# A nanobody against a helical, greasy surface with polar edges

How does a small protein hold a surface that is oily in the middle and polar around the rim? The target here is a peptidylprolyl isomerase from Candidatus Competibacteraceae, and the sequence shown may be one domain of it. Enzymes of this class help the peptide bond before proline switch between its cis and trans forms.

Target sequence: MPITVNGVEITAAAIRAEMQHHPAPSREIAEYAAKLALVAKELLLQEANRLGIAGGDGEERIAKLIERELGNSEDKPGQPRAVSQYLAKLLGRATIDGIDLLDADASLAR

The binder is a nanobody, whose loops CDR1, CDR2 and CDR3 do most of the touching.

Starting binder sequence: QVQLQESGGGLVQPGGSLRLSCAASGDTSFIFTMGWYRQSPGKQRELVATIIRALSTDHVYSVKGRFTISRENAKNAWYLQMNSLKPEDTGVYYCHATSIFGHESWGQGTQVTVSS

Here is the predicted structure of the unmutated complex.
């Protein structure tokens, strides 16, 4: 069952490549961490594209997005909480299939 | 670039407790996984506990029930509470972070020694 973010597929190859960055007690946990990271990154990339943020690679575009949208916040820029809140906003507008975002602890406790 | 610094290690008797802290600095906005690893003499580094930031909630995994990883919102820090320590828990404990871009950072380690 493929993972899609607003219709854009997260490929099995991308997941396998990302897993090397998420050492974990089991392959299943590492795979889940990789899936979550790729979904988060895709949400941010899609928003950068929607807002016309150009130049550089995807990481650079995401950094520009965050500076633009959160850099003048009343709270301090760059705080992890601010980015998490921004991702939650993007998630609330997104259609995401092929992954369970709410129940990872239950699936891995076994 | 993210820099990580551990603190809280030391010498403790069996049955005792320690709380390790990891402070992150630099570009911490994109940290996605946070964890603790340990390395005993002659062994490979092994995962002890990790937090995966989900899009809506954190997912917390600990290999041993005696160890609990936590973080505070709005802080660039996470912690390892170690209870009921045993001599086999002796080793160097490292904090670790991975960004959503796949960039990994490691601390330099803090020694934990559990000895009579």
């Amino acid at each position: 069952m493929p993972i899609t973010v607003n219709g854009v597929e997260i490929t099995a190859a991308a997941i396998r490549a990302e897993m090397q960055h998420h050492p974990a007690p089991s392959r299943e946990i590492a795979e889940y961490a990789a899936k979550l990271a790729l979904v988060a990154k895709e949400l941010l990339l899609q928003e950068a594209n929607r807002l016309g943020i150009a130049g550089g690679d995807g990481e650079e575009r995401i950094a520009k997005l965050i500076e633009r949208e959160l850099g003048n916040s009343e709270d301090k820029p760059g705080q992890p909480r601010a980015v998490s809140q921004y991702l939650a906003k993007l998630l609330g507008r997104a259609t995401i299939d092929g992954i369970d975002l709410l129940d990872a602890d239950a699936s891995l406790a076994r | 670039q993210v820099q990580l610094q551990e603190s809280g290690g030391g010498l403790v008797q069996p049955g005792g407790s320690l709380r390790l802290s990891c402070a992150a600095s630099g570009d911490t906005s994109f940290i996605f996984t946070m964890g603790w690893y340990r390395q005993s003499p002659g062994k490979q580094r092994e995962l002890v506990a990790t937090i995966i930031r989900a899009l809506s909630t954190d997912h917390v995994y600990s290999v041993k029930g005696r160890f609990t990883i936590s973080r505070e919102n709005a802080k660039n820090a996470w912690y390892l509470q170690m209870n009921s320590l045993k001599p086999e828990d002796t080793g160097v404990y490292y904090c670790h972070a991975t960004s959503i871009f796949g960039h990994e950072s490691w601390g330099q380690g803090t020694q934990v020694t559990v000895s009579s």

Residues are numbered sequentially along each chain. The target's site is mostly helical. Leu36, Ala37, Val39, Ala40, Leu87 and Leu91 offer grease, and so do Ile62 and Ile66. Around them lie groups that can hydrogen bond or carry charge: Glu18, His21, His22, Lys41 and Glu59. A proline-rich loop, Pro23 to Pro25, borders the site. A binder must cover the grease without stranding its own polar groups.

Both the structures and the outcomes are computed: a prediction model's interface score, not a laboratory assay, decides how each mutant fares. Each is compared with the baseline, the best design so far.

## Phe30 to Leu, with Leu55 to Val

In the starting design, Phe30 in CDR1 rests against the target's Ile62 and Ile66, while Leu55 in CDR2 covers Val39, Ala40, Leu87, Leu91 and Leu101. Can both give way to smaller greasy side chains?

The mutant scores about level with the baseline, which stays as it is. Leu30 only grazes the target's Leu44, Ile62, Ile66 and Val83, and Val55 keeps just Leu87 and Leu91. Both edits preserve greasy character, which may be why the thinner contact costs so little.

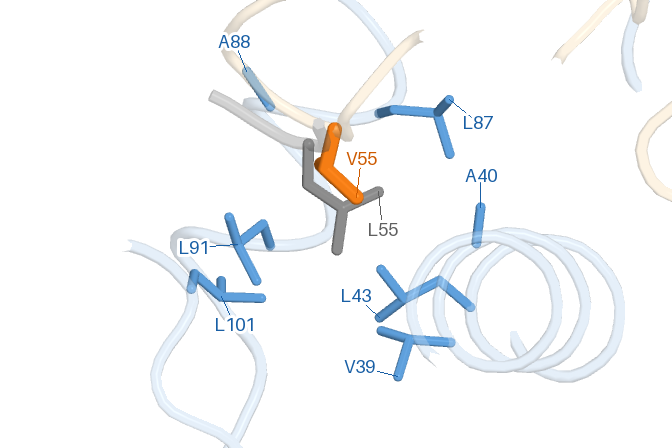
Leu55 to Val near the target's Val39, Ala40, Leu87 and Leu91, with the old side chain in gray, the new one in orange and the target's residues in blue. The close-ups each come from a single predicted structure, whose polar contacts are dashed; only those that persist from model to model count as bonds in the text.

## Glu104 to Arg

Glu104 in CDR3 hydrogen bonds to the target's His21. What happens when its negative charge becomes positive?

Almost nothing: the mutant is predicted to bind about as well as the baseline, which is kept. Arg104 loses the hydrogen bond and lightly brushes Gln20, His21 and Pro23. Leu55 also lets go of Val39. The likely lesson is that this one hydrogen bond counts for little in the model.

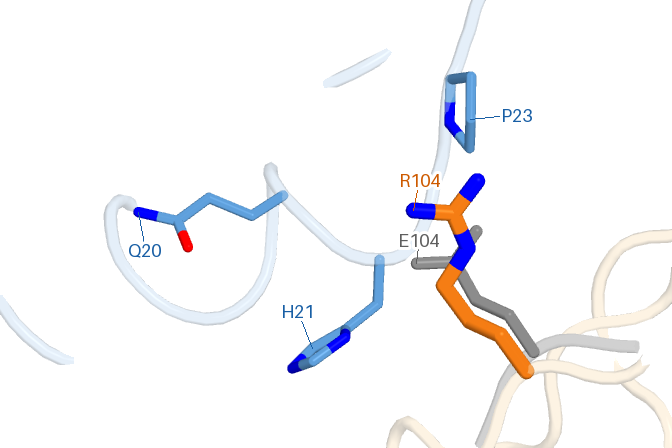
Glu104 to Arg beside the target's Gln20, His21 and Pro23.

## Phe101 to Arg, with Glu104 to His

Phe101 in CDR3 lies against the target's Lys41, Glu59 and Ile62, and Glu104 again bonds to His21. Could a long charged chain replace the aromatic ring while histidine replaces the acid?

This mutant is predicted to bind far worse, so the baseline stands. The model cannot place it reliably, leaving no new contacts to interpret. Arginine trades a greasy ring for a positive charge near the target's Lys41, a plausible source of trouble, though the pair does not separate the two edits.

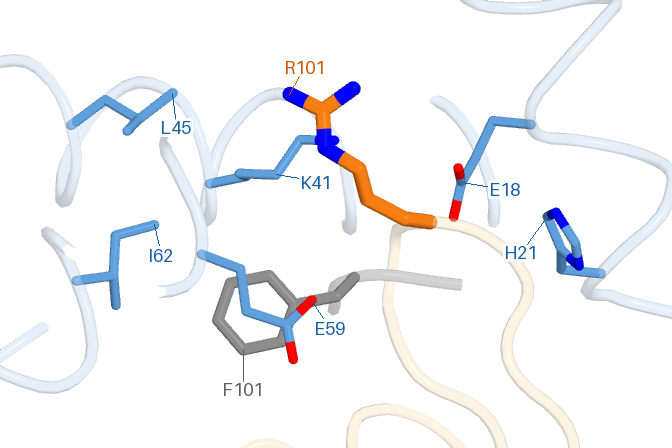
Phe101 to Arg, laid onto the baseline's pose, near the target's Lys41, Glu59 and Ile62.

## Arg53 to Met

Arg53 in CDR2 hydrogen bonds to the backbone of the target's Pro80, rests on that proline, and hydrogen bonds to Ser84. Is an uncharged, flexible methionine a fair exchange?

The edit is predicted to improve binding, and it is carried forward into a new baseline. Yet Met53 merely grazes Ser84, Leu55 loses Val39 and Asn76 loses Pro80; the one gain is Ala54 resting on Leu36. Contacts alone don't explain this result. Perhaps holding arginine's charge at the interface costs more than its hydrogen bonds repay.

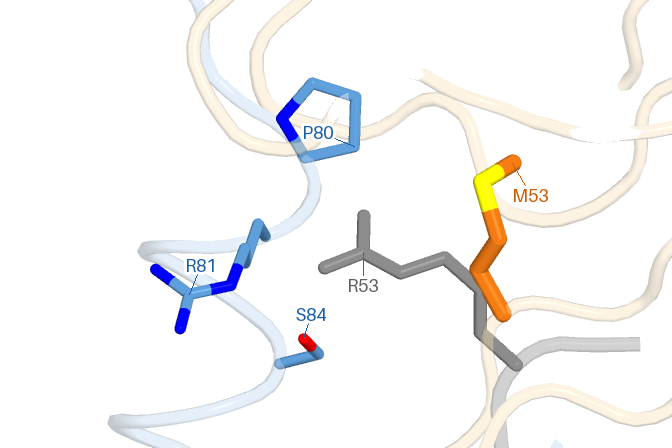
Arg53 to Met near the target's Pro80, Arg81 and Ser84.

## Phe30 to Ile, with Leu55 to Val

In the new baseline, Phe30 covers the target's Ile62, Ala63 and Ile66, and Leu55 covers Ala40, Leu87 and Leu101. Does a branched residue at position 30 suit the site, again alongside Val55?

The mutant scores below the baseline, which remains. Ile30 keeps only a light touch on Ile66, while Val55 rests on Leu87 and Leu91. Tyr37 gains a hydrogen bond to the backbone of Pro23, but Thr98 loses its packing on His22 and His103 its packing on Glu59. Lost greasy area is a reasonable suspect, with neither edit singled out.

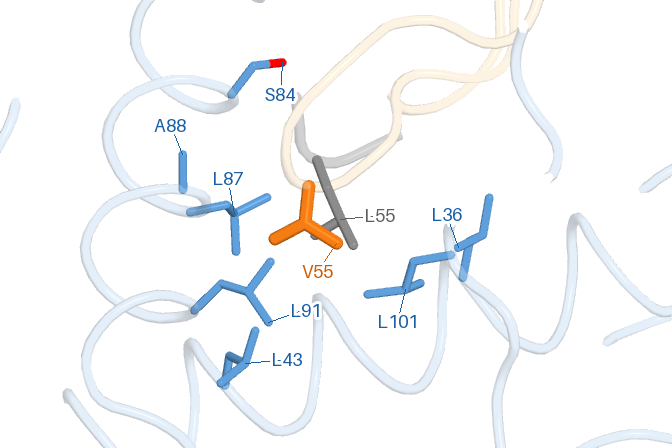
Leu55 to Val near the target's Leu36, Leu87, Leu91 and Leu101.

## Ile52 to Val, with Phe101 to Arg

Ile52 in CDR2 sits against the target's Ala33, and Phe101 still covers Lys41, Glu59 and Ile62. Does arginine fare any better at 101 with a slightly trimmed residue at 52?

It does not: the pair is predicted to destabilize the complex badly, and the baseline is unchanged. Again the predicted pose is too uncertain to read contacts from. Replacing a greasy ring with a charged chain is the likelier cause, since the edit at 52 removes so little, but that remains an inference.

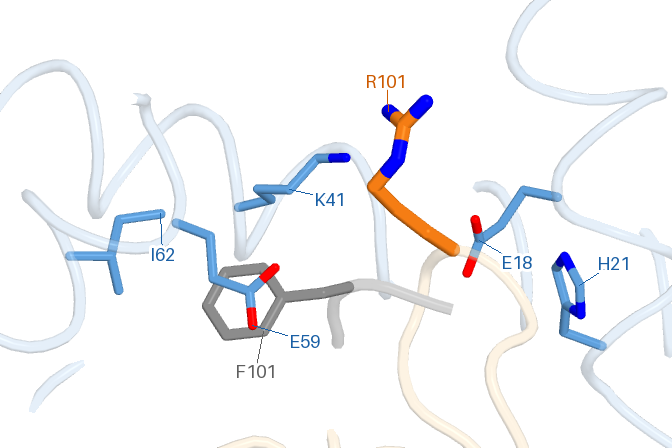
Phe101 to Arg, laid onto the baseline's pose, near the target's Lys41, Glu59 and Ile62.

## Ser56 to Ala, with Phe101 to Leu

Ser56 in CDR2 makes light contact with the target's Ser84 and Ala88. Phe101 is the larger presence, on Lys41, Glu59 and Ile62. If charge is the problem at 101, should leucine be safe?

The mutant scores far below the baseline, which holds. Leu101 still rests on Glu59 and Ile62 but leaves Lys41, Ala56 only grazes Ala88, and Glu104 drops its hydrogen bond to His21. Leucine is greasy but not aromatic, so the missing ring may matter; Ala56 came along too, so the blame is not proven.

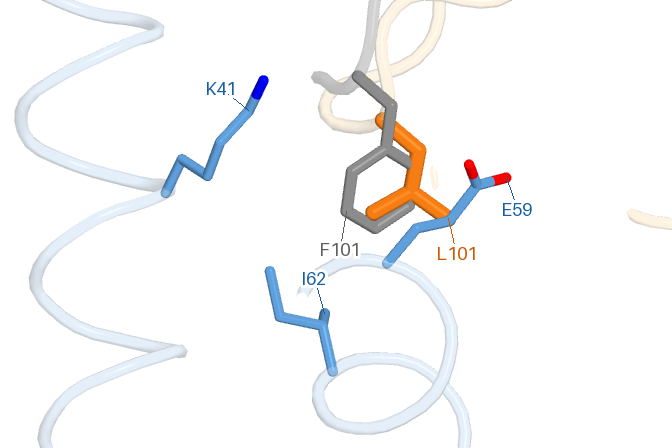
Phe101 to Leu near the target's Lys41, Glu59 and Ile62.

## Thr98 to Val

Thr98 in CDR3 hydrogen bonds to the backbone of the target's His21 and lies against His21 and His22. Valine is close in size but has no hydroxyl. Is that hydroxyl needed?

Apparently not much: the mutant is predicted to bind about as well as the baseline, which stays. Val98 keeps its packing on His21 but loses the hydrogen bond and His22, and Glu104 loses its own bond to His21. The contacts suggest a penalty that the score does not show.

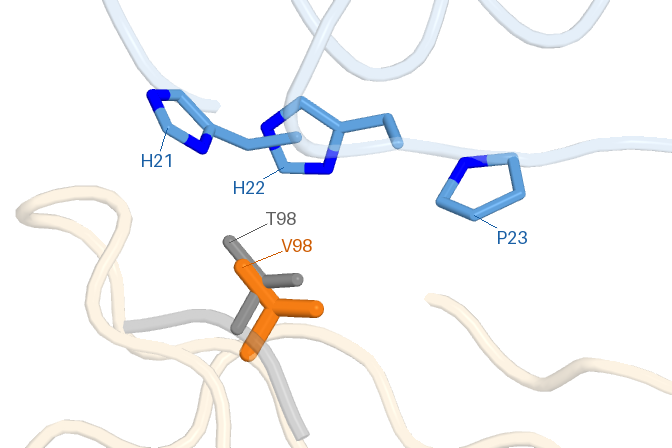
Thr98 to Val near the target's His21, His22 and Pro23.

## Ile52 to Val, with Phe101 to Ile

Ile52 rests on the target's Ala33, and Phe101 on Lys41, Glu59 and Ile62. Can a branched greasy residue do the ring's work?

This mutant is also predicted to bind far worse, leaving the baseline in place. Val52 keeps Ala33. Ile101 keeps Glu59 and Ile62 but not Lys41, while His96 loses Pro23 and Thr98 loses His22. The absence of an aromatic ring at 101 fits the result, although the accompanying edit at 52 prevents a clean verdict.

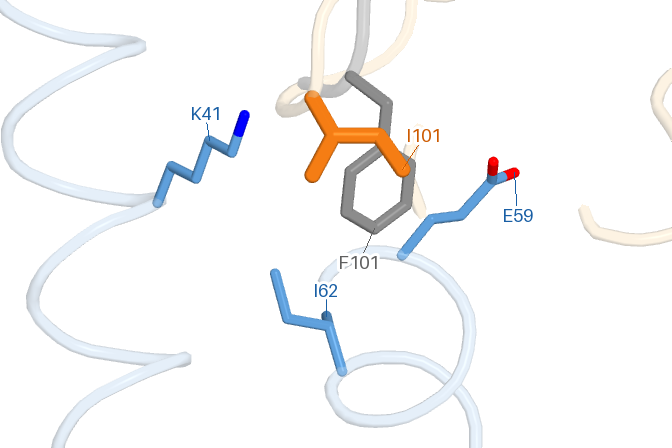
Phe101 to Ile near the target's Lys41, Glu59 and Ile62.

## Ala54 to Gly, with Gly102 to Ser

Ala54 in CDR2 rests on the target's Leu36. Gly102 in CDR3 has no side chain, but its backbone hydrogen bonds to His21. What follows when one position loses its methyl and the other gains a hydroxyl?

The pair is predicted to stabilize the complex, and both edits are carried forward. Gly54 has no lasting contact with the target. Ser102 hydrogen bonds to Glu18 and lies against His21, while Thr33 now rests on His22 and Leu55 on Val39. A small polar side chain suits an acidic neighbor, a likely benefit, but the two edits cannot be credited separately.

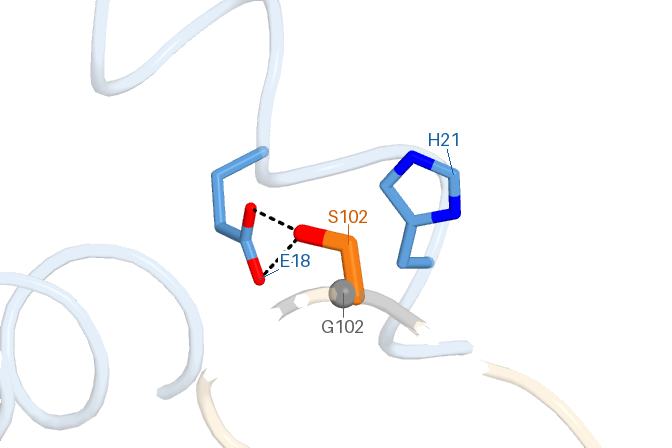
Gly102 to Ser near the target's Glu18 and His21.

## Phe32 to Ala, with Thr50 to Leu

Phe32 in CDR1 covers the target's Leu36 and Ala37. Thr50 in CDR2 lightly touches Pro23, Ala24 and Pro25. Can the ring shrink to a methyl if position 50 turns greasy?

The mutant scores below the baseline, which is retained. Ala32 grazes His22 and Leu50 grazes Ile29. Thr33 loses both its hydrogen bond to His22 and its packing there; Thr98 bonds to His22 instead of the backbone of His21, and Ile100 gains Ala37. Alanine is probably too small to replace what Phe32 covers, though Leu50 may contribute.

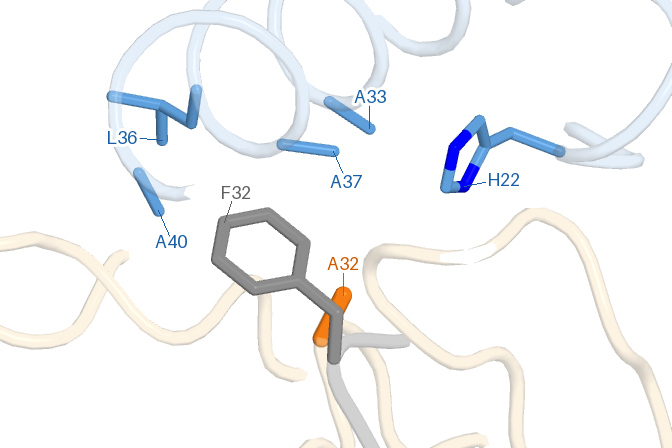
Phe32 to Ala near the target's His22, Leu36 and Ala37.

## Thr33 to Val

Thr33 in CDR1 both hydrogen bonds to the target's His22 and rests against it. Valine can do only the second. Is that enough?

The edit is predicted to impair binding, so the baseline keeps its threonine. Val33 still covers His22, without the hydrogen bond. Phe32 gains Ala40 and Tyr37 a hydrogen bond to the backbone of Pro23, but Leu55 shifts to Leu36 and gives up Val39, Leu87 and Leu101. Losing the hydroxyl probably hurts here.

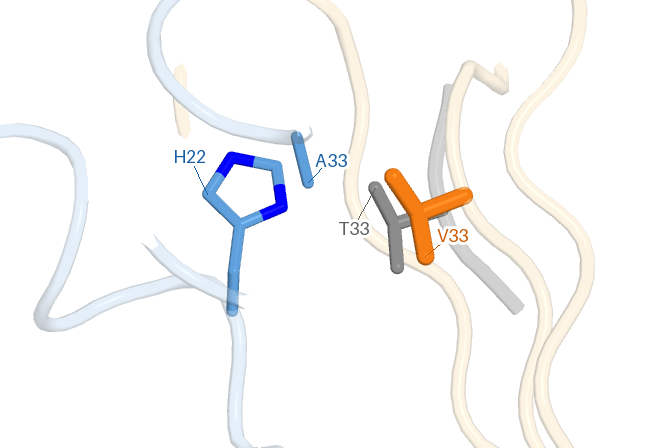
Thr33 to Val near the target's His22 and Ala33.

## Gly54 to Gln

Gly54 makes no lasting contact with the target. Does a long polar side chain put the empty spot to use?

The mutant is predicted to bind worse, and the baseline stays. Gln54 manages only a light touch on Ser84, while Thr33 loses its packing on His22. A bulkier polar chain that finds no firm partner is likely a burden.

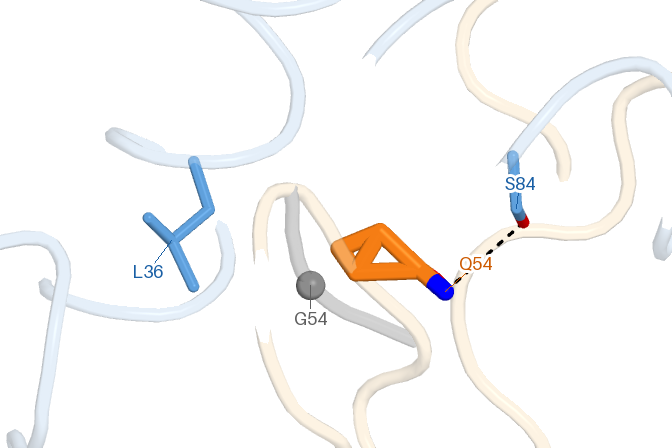
Gly54 to Gln near the target's Leu36 and Ser84.

## Leu55 to Phe

Leu55 covers the target's Val39, Ala40, Leu87 and Leu101. Would a larger, aromatic side chain cover more, and would that help?

It covers more, yet scores about the same, so the baseline does not change. Phe55 reaches Leu36, Val39, Ala40, Leu43, Leu87 and Leu91; His59 also gains Asp105, and Tyr61 gains Leu108. Why the added contact earns nothing isn't clear from the contacts.

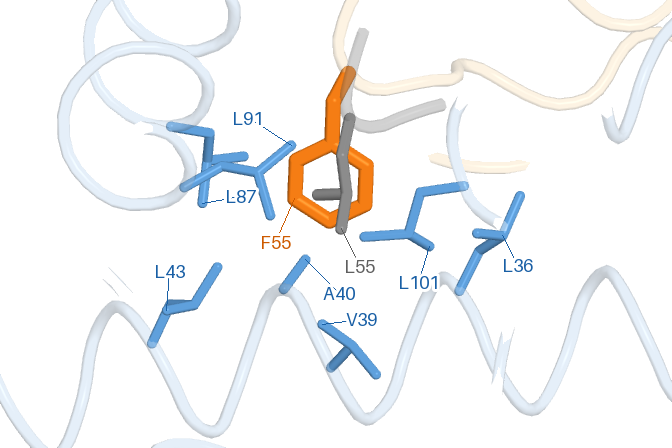
Leu55 to Phe near the target's Leu36, Val39, Leu43, Leu87 and Leu91.

## Gly54 to Gln, with Leu55 to Met

Gly54 still has no lasting contact, and Leu55 covers Val39, Ala40, Leu87 and Leu101. Does flexible methionine at 55 make glutamine workable next door?

The pair is predicted to impair binding, and the baseline stands. Gln54 now rests on Leu36, but Met55 keeps only Leu87 and gains Leu91, and His59 loses Tyr32. Since Gln54 also scores worse alone, it may account for the drop; methionine's share is unknown.

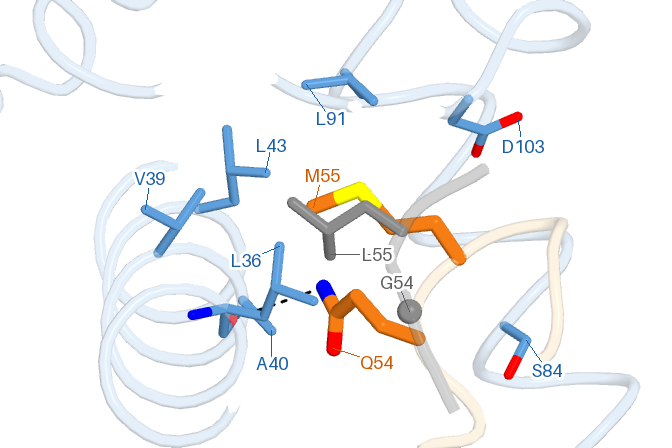
Gly54 to Gln and Leu55 to Met near the target's Leu36, Val39, Ser84 and Leu91.

## Phe32 to Asn, with Ser99 to Thr

Phe32 covers the target's Leu36 and Ala37, and Ser99 in CDR3 lightly touches Glu18 and His22. Is a polar residue acceptable where the ring sits, with an extra methyl at 99?

The mutant is predicted to bind better, and both edits join the baseline. Asn32 lies against His22 and Ala37 and hydrogen bonds to the backbone of Ala33. Thr99 touches the same residues as before, just as lightly. Ser29 gains Val83 and Ile100 gains Ala37, while Asn73 loses Arg81. Asparagine's ability to hydrogen bond probably helps, though the pair shares the credit.

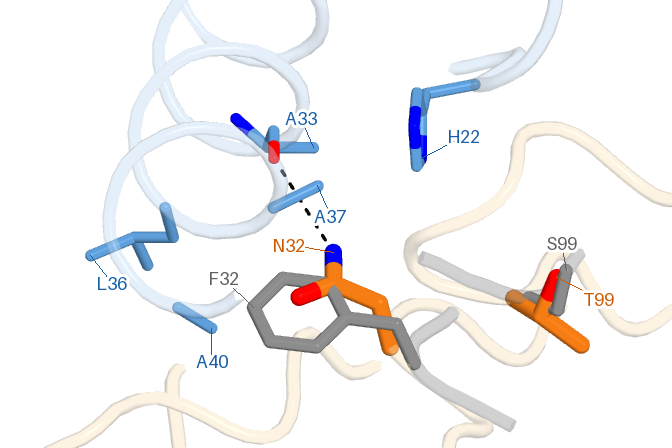
Phe32 to Asn and Ser99 to Thr near the target's His22, Ala33, Leu36 and Ala37.

## Ser29 to Trp, with Glu104 to Asp

Ser29 in CDR1 rests on the target's Val83. Glu104 hydrogen bonds to His21 and lies against it. Does a large aromatic residue pay off at 29 while the acid at 104 gets shorter?

The mutant scores far below the baseline, which is kept. Trp29 gains Ile66 and Leu70 and holds Val83, whereas Asp104 only grazes His21. Aspartate's shorter reach could explain its lost hydrogen bond, but not clearly so large a drop. More greasy contact at 29 does not rescue the pair.

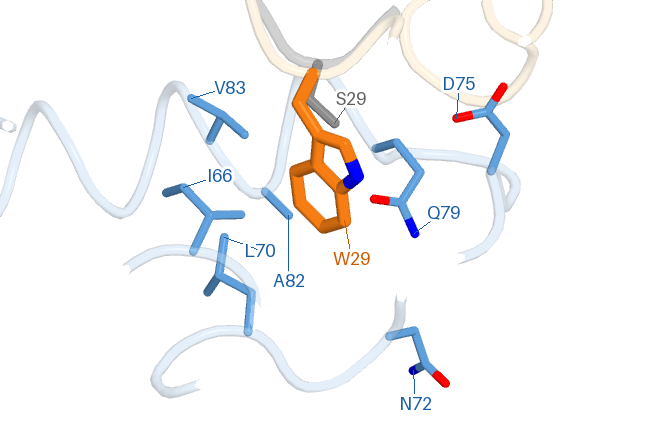
Ser29 to Trp near the target's Ile66, Leu70 and Val83.

## Ser56 to Ile, with Glu104 to Lys

Ser56 lightly touches the target's Leu91, Leu101 and Leu102, and Glu104 bonds to His21 and rests on it. Can position 56 turn greasy while 104 turns positive?

The pair is predicted to bind worse, and the baseline remains. Ile56 rests on Tyr32, and Lys104 keeps both the hydrogen bond and the packing on His21. But the whole pose shifts: Tyr37 loses Pro23, Leu55 loses Val39 and Ala40, and the binder's Asp27 comes close to the target's Asp75. Those like charges may hurt, as may the lost contacts. Asn32 bonding to His22 and Thr50 reaching Ala24 don't make up the difference.

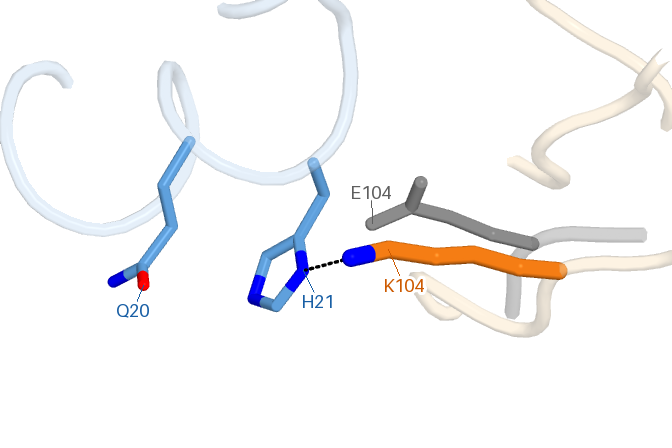
Glu104 to Lys near the target's Gln20 and His21.

## What this target asks of a binder

The last baseline is the best design overall, predicted to bind far better than the starting one. It carries Met53, Gly54, Ser102, Asn32 and Thr99.

Final binder sequence: QVQLQESGGGLVQPGGSLRLSCAASGDTSFINTMGWYRQSPGKQRELVATIIMGLSTDHVYSVKGRFTISRENAKNAWYLQMNSLKPEDTGVYYCHATTIFSHESWGQGTQVTVSS

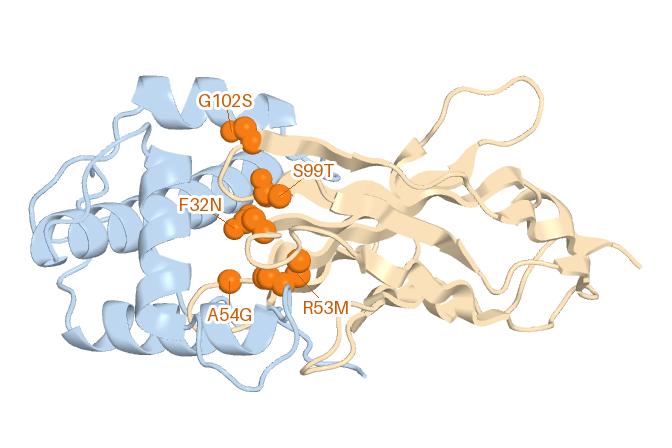
The whole final complex, with the target in pale blue, the binder in pale orange and the side chains that differ from the start as orange spheres.

The predictions favor a greasy core with small polar groups at chosen points. Phe101 looks like the anchor, over the target's Lys41, Glu59 and Ile62: arginine, leucine and isoleucine all score far worse there, though always alongside another edit. Keep the aromatic ring. Position 55 wants a greasy residue over Val39, Ala40 and Leu87; leucine and phenylalanine score alike, while valine's results depend on its company. Phe30 adds cover over Ile62 and Ile66.

Around His21 and His22, polar side chains earn their place. Thr33 is favored over valine in a direct test. Ser102, facing Glu18, and Asn32, bonding to the backbone of Ala33, arrive in winning pairs, so their own shares remain uncertain. Thr98 and Glu104 look more forgiving, since valine and arginine, each tried alone, change little.

In CDR2, the predictions favor uncharged Met53 over arginine and Gly54 over glutamine. Avoid a long polar chain at 54 and the loss of the ring at 101, and be wary of tryptophan at 29 or isoleucine at 56, both seen only in losing pairs. Above all, don't just count contacts: Met53 touches less than arginine yet scores better, and Phe55 touches more than leucine yet gains nothing.